Researcher: An arginine projects from a strand of our target, a type III secretion system chaperone from Hyphomicrobiales, on a surface that also holds leucines and acidic residues.

The target sequence is: MTDLEFLTSLIAEVGTRDDDIAGVLRTSPNSWLVRFADVDVEIEHQASRDRLVFASVIGPTLAGNREAVLEALLCYGFLWRQTGGMRMALTEPGGDVLQLFDLEAARIDLATLTNVVVNMADNTRNWRVFLAAAADAGSIAAPAQAPAVDSMIRI

The starting nanobody is: QVQLVESGGGPVEAGGSLRLSCAASGRTDDIALMAWFRQAPGKEREFLSVLKWKFGTASIADSVKGRFTMSRDPAKITVYLQMNGLKPEDTAVYYCAAGDPGGKETGMSEEAYGDWGQGTQVTVSS

Modelled complex:
Amino acid sequence: MTDLEFLTSLIAEVGTRDDDIAGVLRTSPNSWLVRFADVDVEIEHQASRDRLVFASVIGPTLAGNREAVLEALLCYGFLWRQTGGMRMALTEPGGDVLQLFDLEAARIDLATLTNVVVNMADNTRNWRVFLAAAADAGSIAAPAQAPAVDSMIRI
Amino acid sequence: QVQLVESGGGPVEAGGSLRLSCAASGRTDDIALMAWFRQAPGKEREFLSVLKWKFGTASIADSVKGRFTMSRDPAKITVYLQMNGLKPEDTAVYYCAAGDPGGKETGMSEEAYGDWGQGTQVTVSS
């Protein structure tokens, strides 16, 4: 079982690896928040399987193109082999879109942790641009892919 | 700047259950964390739970894990503390708190929270 104080120290060190990270907050004994100016990435340790779960909030879907946006998000889920397990979900019916990723906590290192956090923040921004463009169109053709999807595959 | 109103406290027999509510109003766009604390007579205020508002995820202090759960209703901007298997030692004033800490605090500390409710009394009889 990976030590929580070790994880706390390692996650705090992520805050020093990228100038865009404004801070790191320990939100509970087993959860942390890595804060960018525009994105929060939550990290939670799940003891039962010794895993780290990462989350970021993309944002709400808008009524005018909701079905097409949800189809695009589900199609993204089909690419799980290419995304390395990055996926989208709603918090509840009518809720916000969350981006989720998880990996084993055992032997986690600073480089991997930093890469996941930074890539999730970047992908969050790209999906927000996509959601905004879809809302402005009033109706959309389903996008073939979000630009950042392929860049996250090897995590 | 955020107003917090707790409700649902009161007397209860040991082994019983209560659900506390905390409704938030005002400048609620700034809420990152909502938390429950309690203070028993003559004791320091004790962290119970924190919910990461935008994620909807909650964490519970080890002392009450398995008996207490925290949840939210985002439409009502409200959090709940479900308390089961209550014991006389749970007798306390229960406080709701909201904050948007800058990354130097922990979510388990009072310093993370800028807005507090007035508290609701829970009294567990043996």

How do they meet?

Modeller: Every structure here is computed, and every verdict on binding comes from a predicted score for the interface, not a measurement. That arginine, target R35, forms a salt bridge with D100 in the binder's CDR3 loop, which also runs along target L25 and R26. In CDR2, F55 rests against the target's strands and K52 pairs with target E42.

Researcher: What happens with the binder mutations F55->D and T57->L in CDR2?

Modeller: Predicted affinity falls sharply, and the mutant has no reliable pose. F55 normally contacts target L33, D40, E42, A55, S56 and V57, while T57 hydrogen-bonds to E42. Replacing a ring with a carboxylate beside those acids probably hurts, though the mutations are not separated.

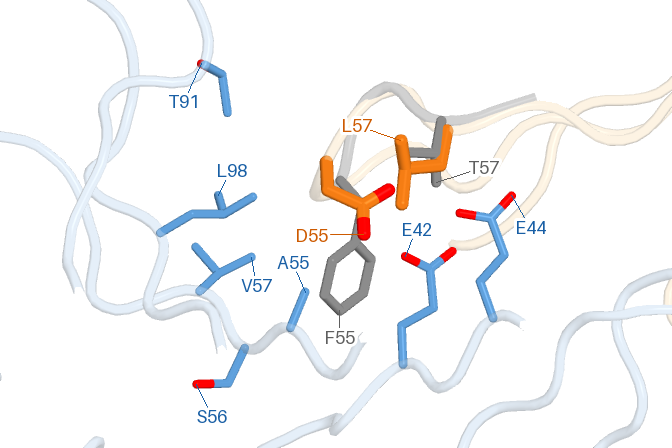
F55->D and T57->L overlaid on the earlier pose near target E42, A55 and V57, with old side chains gray, new ones orange and target residues blue. Only one of the repeated predictions is pictured each time, with dashes for its possible hydrogen bonds; the text goes by what most predictions agree on, which may be fewer bonds.

Researcher: And D100->E with P101->L, in CDR3?

Modeller: That mutant is predicted to bind more weakly. L101 touches target L25, L33 and R35, but D100's salt bridge and P101's backbone hydrogen bond to R35 disappear. The extra packing apparently cannot compensate.

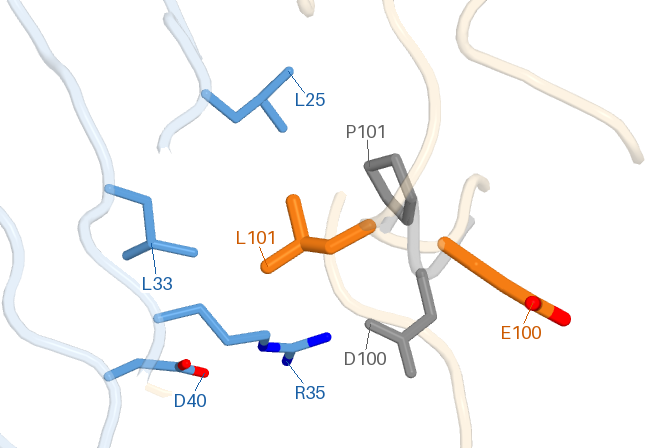
D100->E and P101->L beside target L25, L33 and R35.

Researcher: What about G99->L and T106->N in the same loop?

Modeller: Predicted affinity rises, making this the baseline for subsequent mutants. Glycine had no steady contact, whereas L99 meets target L25, plausibly a good hydrophobic match. N106, like the threonine, only grazes target R26. The pose also shifts: binder L33 reaches L25, and the backbones of binder D30 and I31 bond to target R35, while binder K52, T57 and S59 lose hydrogen bonds. Neither mutation can be credited alone.

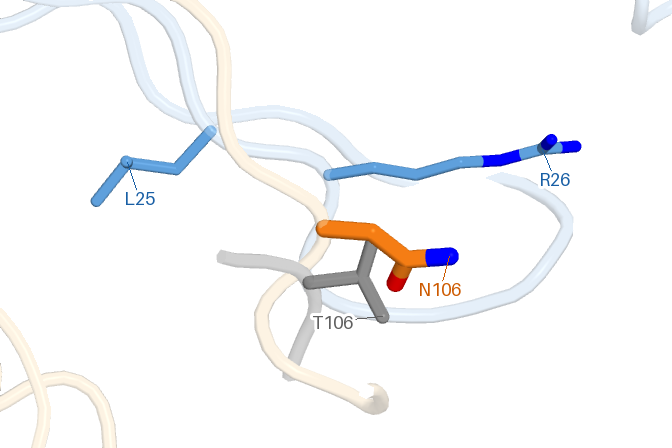
T106->N near target L25 and R26.

Researcher: Suppose we make L99->S and P101->I.

Modeller: The pair is predicted to be strongly deleterious. I101 keeps proline's contacts with target L25 and R35 and adds G23, but small, polar S99 lets go of L25. Lost hydrophobic cover is a likely cause.

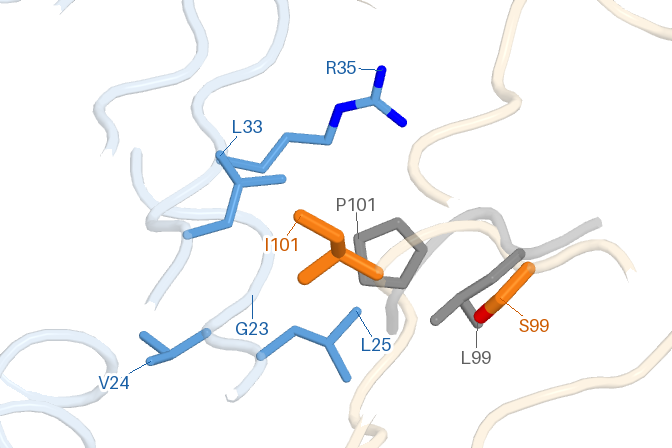
L99->S and P101->I with target G23, L25 and R35.

Researcher: How does D30->E in CDR1 fare with G107->S in CDR3?

Modeller: It is far inferior by the score and cannot be placed confidently. In the baseline, D30 bonds to target R35 and G107 to target R26, both through backbone atoms. A side chain at 107 may obstruct that close approach.

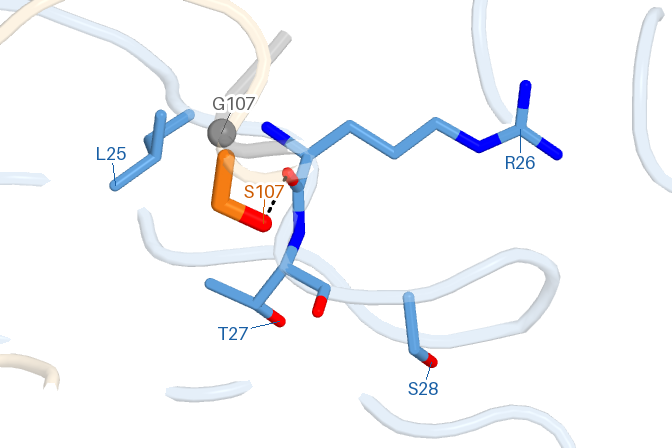
G107->S beside target R26 and T27.

Researcher: And I31->W with M108->H, in those same loops?

Modeller: Predicted affinity drops steeply, with no dependable pose to inspect. I31's backbone had bonded to target R35, and M108 had lain against target R26, S28 and P29. Rigid rings may fit these places poorly.

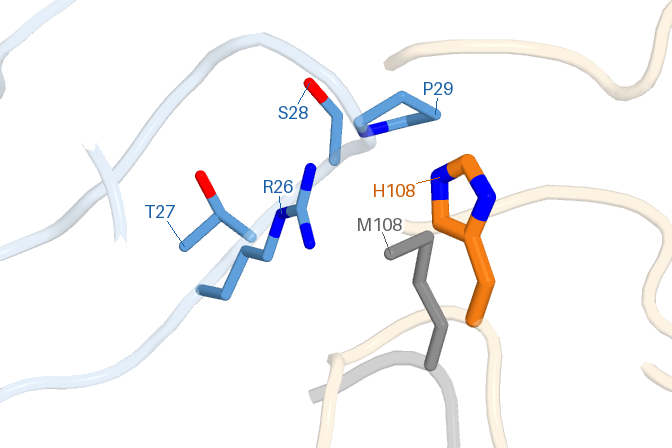
M108->H near target R26, S28 and P29.

Researcher: What do D30->M and I31->T do together?

Modeller: They are predicted to weaken binding. Both backbone bonds to target R35 vanish, although binder K54 also stops crowding that like charge. Side chains can evidently influence backbone contacts, perhaps by shaping the loop.

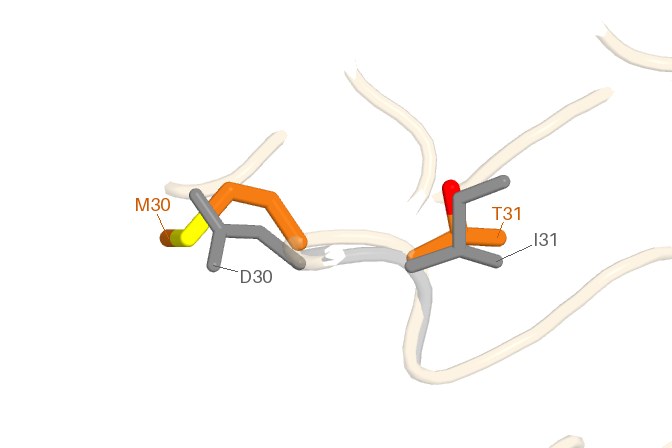
D30->M and I31->T, with the old binder overlaid on the new pose and no target residue near enough to draw.

Researcher: What about two arginines, K52->R and D100->R?

Modeller: The mutant is predicted to bind much more weakly. R52 retains the salt bridge to target E42 and adds a hydrogen bond to target S31. However, R100 loses the bridge to target R35, and CDR1's backbone bonds to it go too. Repulsion between R100 and R35 may contribute.

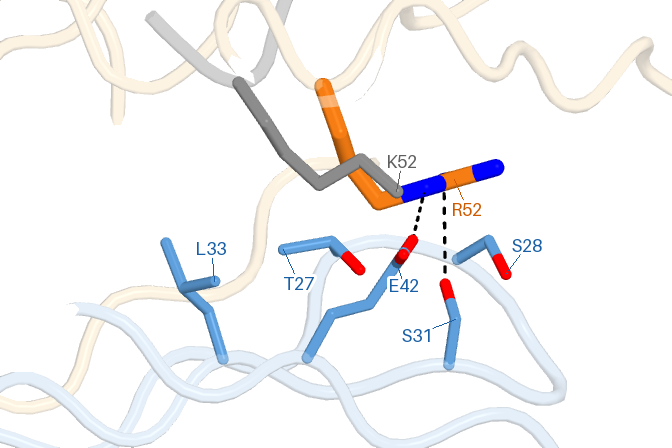
K52->R with target T27, S31 and E42.

Researcher: And M108->L alone?

Modeller: It is predicted to be strongly deleterious. Leucine still touches target S28 and P29 but misses R26. This suggests that methionine's flexible reach matters and hydrophobicity alone is insufficient.

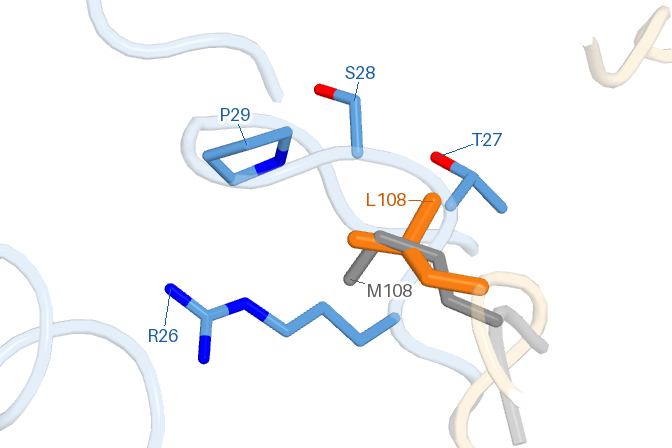
M108->L beside target R26, S28 and P29.

Researcher: What does G107->D do by itself?

Modeller: Predicted affinity falls a long way, and no trustworthy pose emerges. Glycine pairs its backbone with that of target R26, which may require its small size or unusual backbone angles. That would fit the serine mutant too.

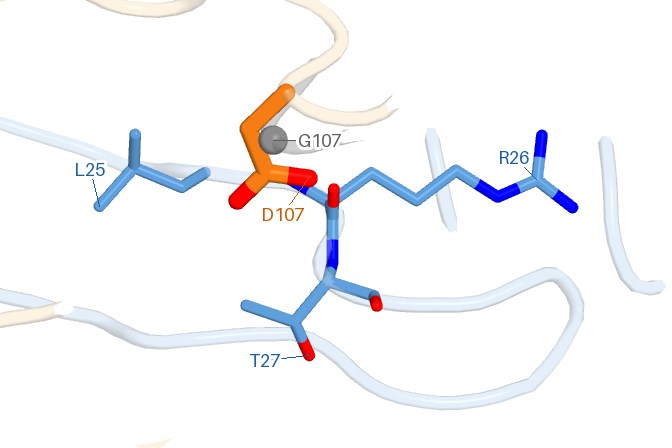
G107->D near target L25, R26 and T27.

Researcher: How about K104->Y and E105->Y in CDR3?

Modeller: This mutant is predicted to bind more tightly and becomes the baseline. Y104 keeps lysine's contact with helical target A12 and adds target V24. Y105, like glutamate, touches target L25 and pairs its backbone with V24 and R26. The rings may cover this nonpolar patch better, but their separate contributions are unknown.

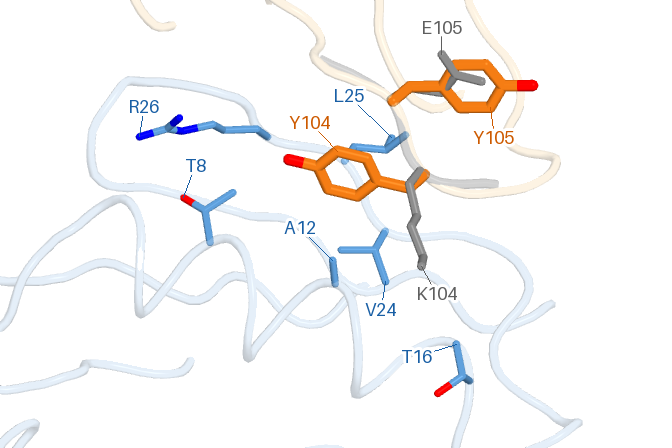
K104->Y and E105->Y with target A12, V24, L25 and R26.

Researcher: And G103->T with Y105->W?

Modeller: By the score it is far inferior, and its placement is uncertain. G103 and Y105 both make backbone bonds to target V24 in the baseline. Branching at 103 or a larger ring at 105 could disturb that pairing.

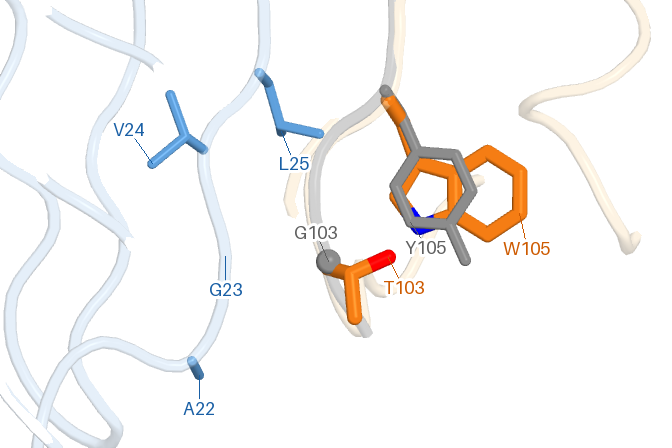
G103->T and Y105->W along target A22, G23, V24 and L25.

Researcher: What follows from L33->Y in CDR1 with Y104->E?

Modeller: Much weaker binding is predicted. Y33 gains a hydrogen bond to target E42 but leaves target L25, and E104 loses target A12 and V24. The pose shifts, adding contacts elsewhere while releasing CDR1's hold on target R35. More polar replacements seem ill suited to these hydrophobic contacts.

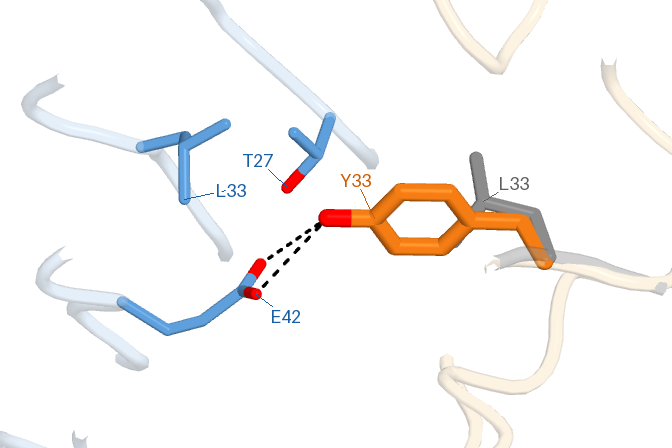
Binder L33->Y near target T27, L33 and E42, with the old binder overlaid on the new pose.

Researcher: What about K54->S in CDR2?

Modeller: It is predicted to be beneficial and joins the baseline. Lysine touched target D40 but sat near the positive target R35. Serine keeps the D40 contact, adds a hydrogen bond to it and removes the like charge. Those gains seem to outweigh binder F55 losing touch with target L98.

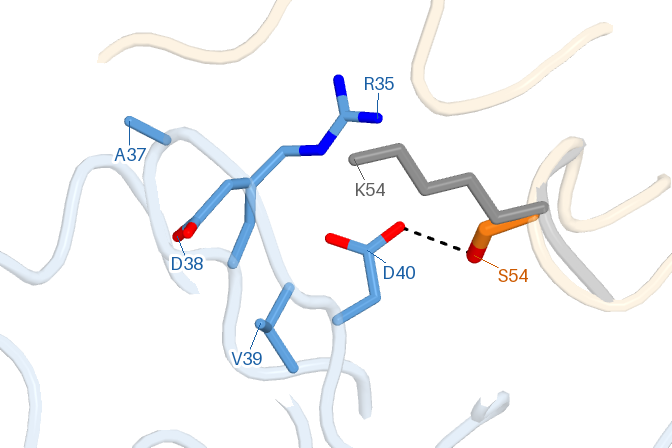
K54->S beside target R35 and D40.

Researcher: And F55->G with G107->T?

Modeller: Predicted affinity plunges, leaving no credible pose. The pair removes the ring lying against target L33 and V57 and adds a branched side chain beside target R26. Either could be responsible.

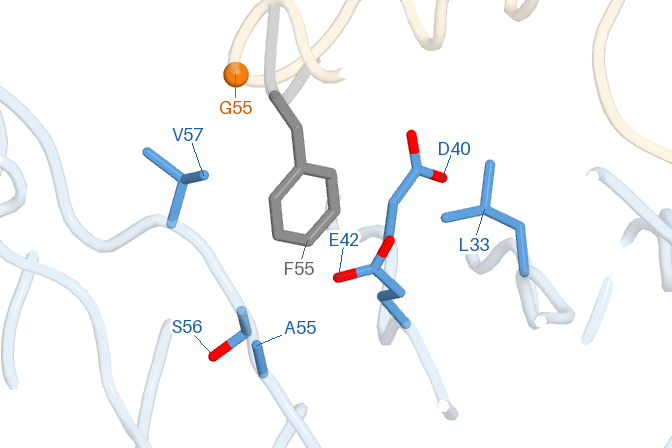
F55->G overlaid on the earlier pose near target L33, E42 and V57.

Researcher: How do F55->S and S59->Q fare, both in CDR2?

Modeller: They are predicted to be strongly deleterious. S55 offers a hydrogen bond to target E42 in place of the ring's broad packing. Q59 trades a bond to target T27's backbone for contact with S28. Losing the ring probably matters, as in the other F55 mutants.

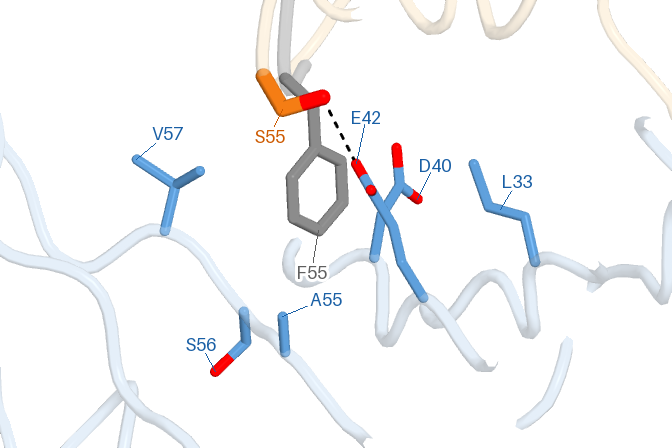
F55->S among target L33, D40, E42 and V57.

Researcher: What about I31->L and L33->W in CDR1?

Modeller: The mutant is expected to bind far more weakly and has no reliable placement. Binder L33 had fitted against target L25 and T27, where tryptophan may be too bulky. Changing I31 could also unsettle its backbone bond to target R35.

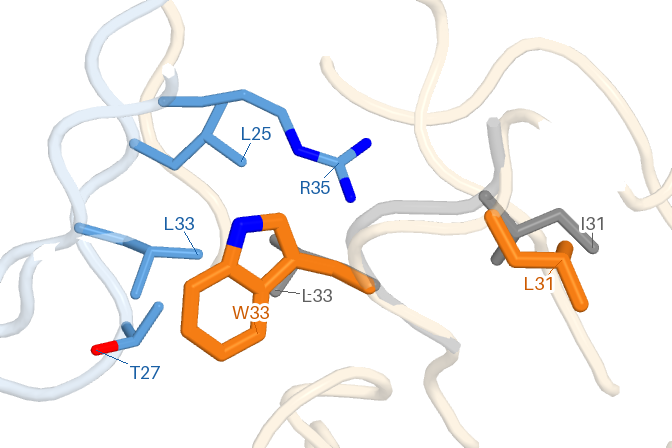
I31->L and L33->W overlaid on the earlier pose near target L25, T27 and R35.

Researcher: And D30->Q with A32->W?

Modeller: Predicted affinity falls steeply. Alanine touched target R35, and W32 also reaches target G23, V24, L25 and L33. Q30 loses the backbone bond and merely brushes R35. These contacts do not fully explain so large a fall.

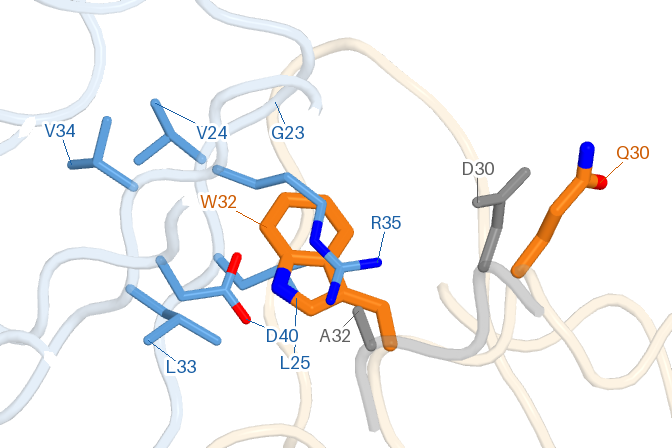
D30->Q and A32->W with target G23, L25, L33 and R35.

Researcher: Which design comes out best overall?

Modeller: The one carrying K54->S, G99->L, K104->Y, E105->Y and T106->N. It is predicted to bind much more tightly than the start, with a confidently modelled interface.

Its sequence is: QVQLVESGGGPVEAGGSLRLSCAASGRTDDIALMAWFRQAPGKEREFLSVLKWSFGTASIADSVKGRFTMSRDPAKITVYLQMNGLKPEDTAVYYCAALDPGGYYNGMSEEAYGDWGQGTQVTVSS

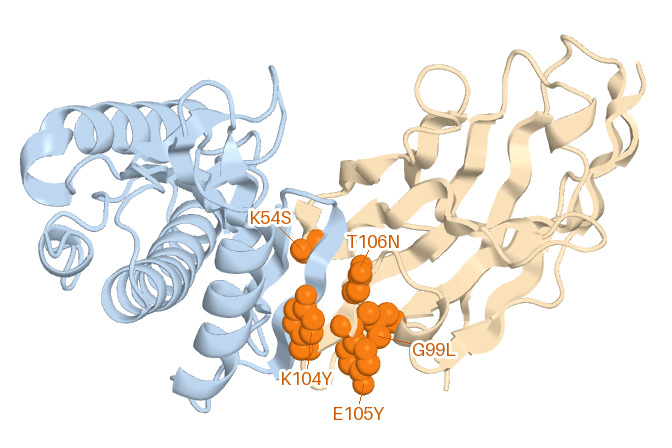
The final complex, with the target pale blue, the binder pale orange and side chains that differ from the start as orange spheres.

Researcher: So what does this target want from a binder?

Modeller: The predictions favor backbone pairing from binder G103, Y105 and G107 to target A22, V24 and R26. They favor hydrophobic cover too: binder L33, L99 and Y105 on target L25, Y104 against target A12 and V24, and the F55 ring against target L33 and V57. Flexible M108 should reach target R26. Among polar contacts, they favor K52 opposite target E42, neutral S54 bonding to target D40, and binder D30, I31 and small A32 holding target R35.

They argue against a side chain at binder position 107, positive charge near target R35, bulky rings at binder positions 31 to 33, and trading broad packing for a small polar group. The evidence is most direct at positions 54, 107 and 108, since the other mutations occur only in pairs.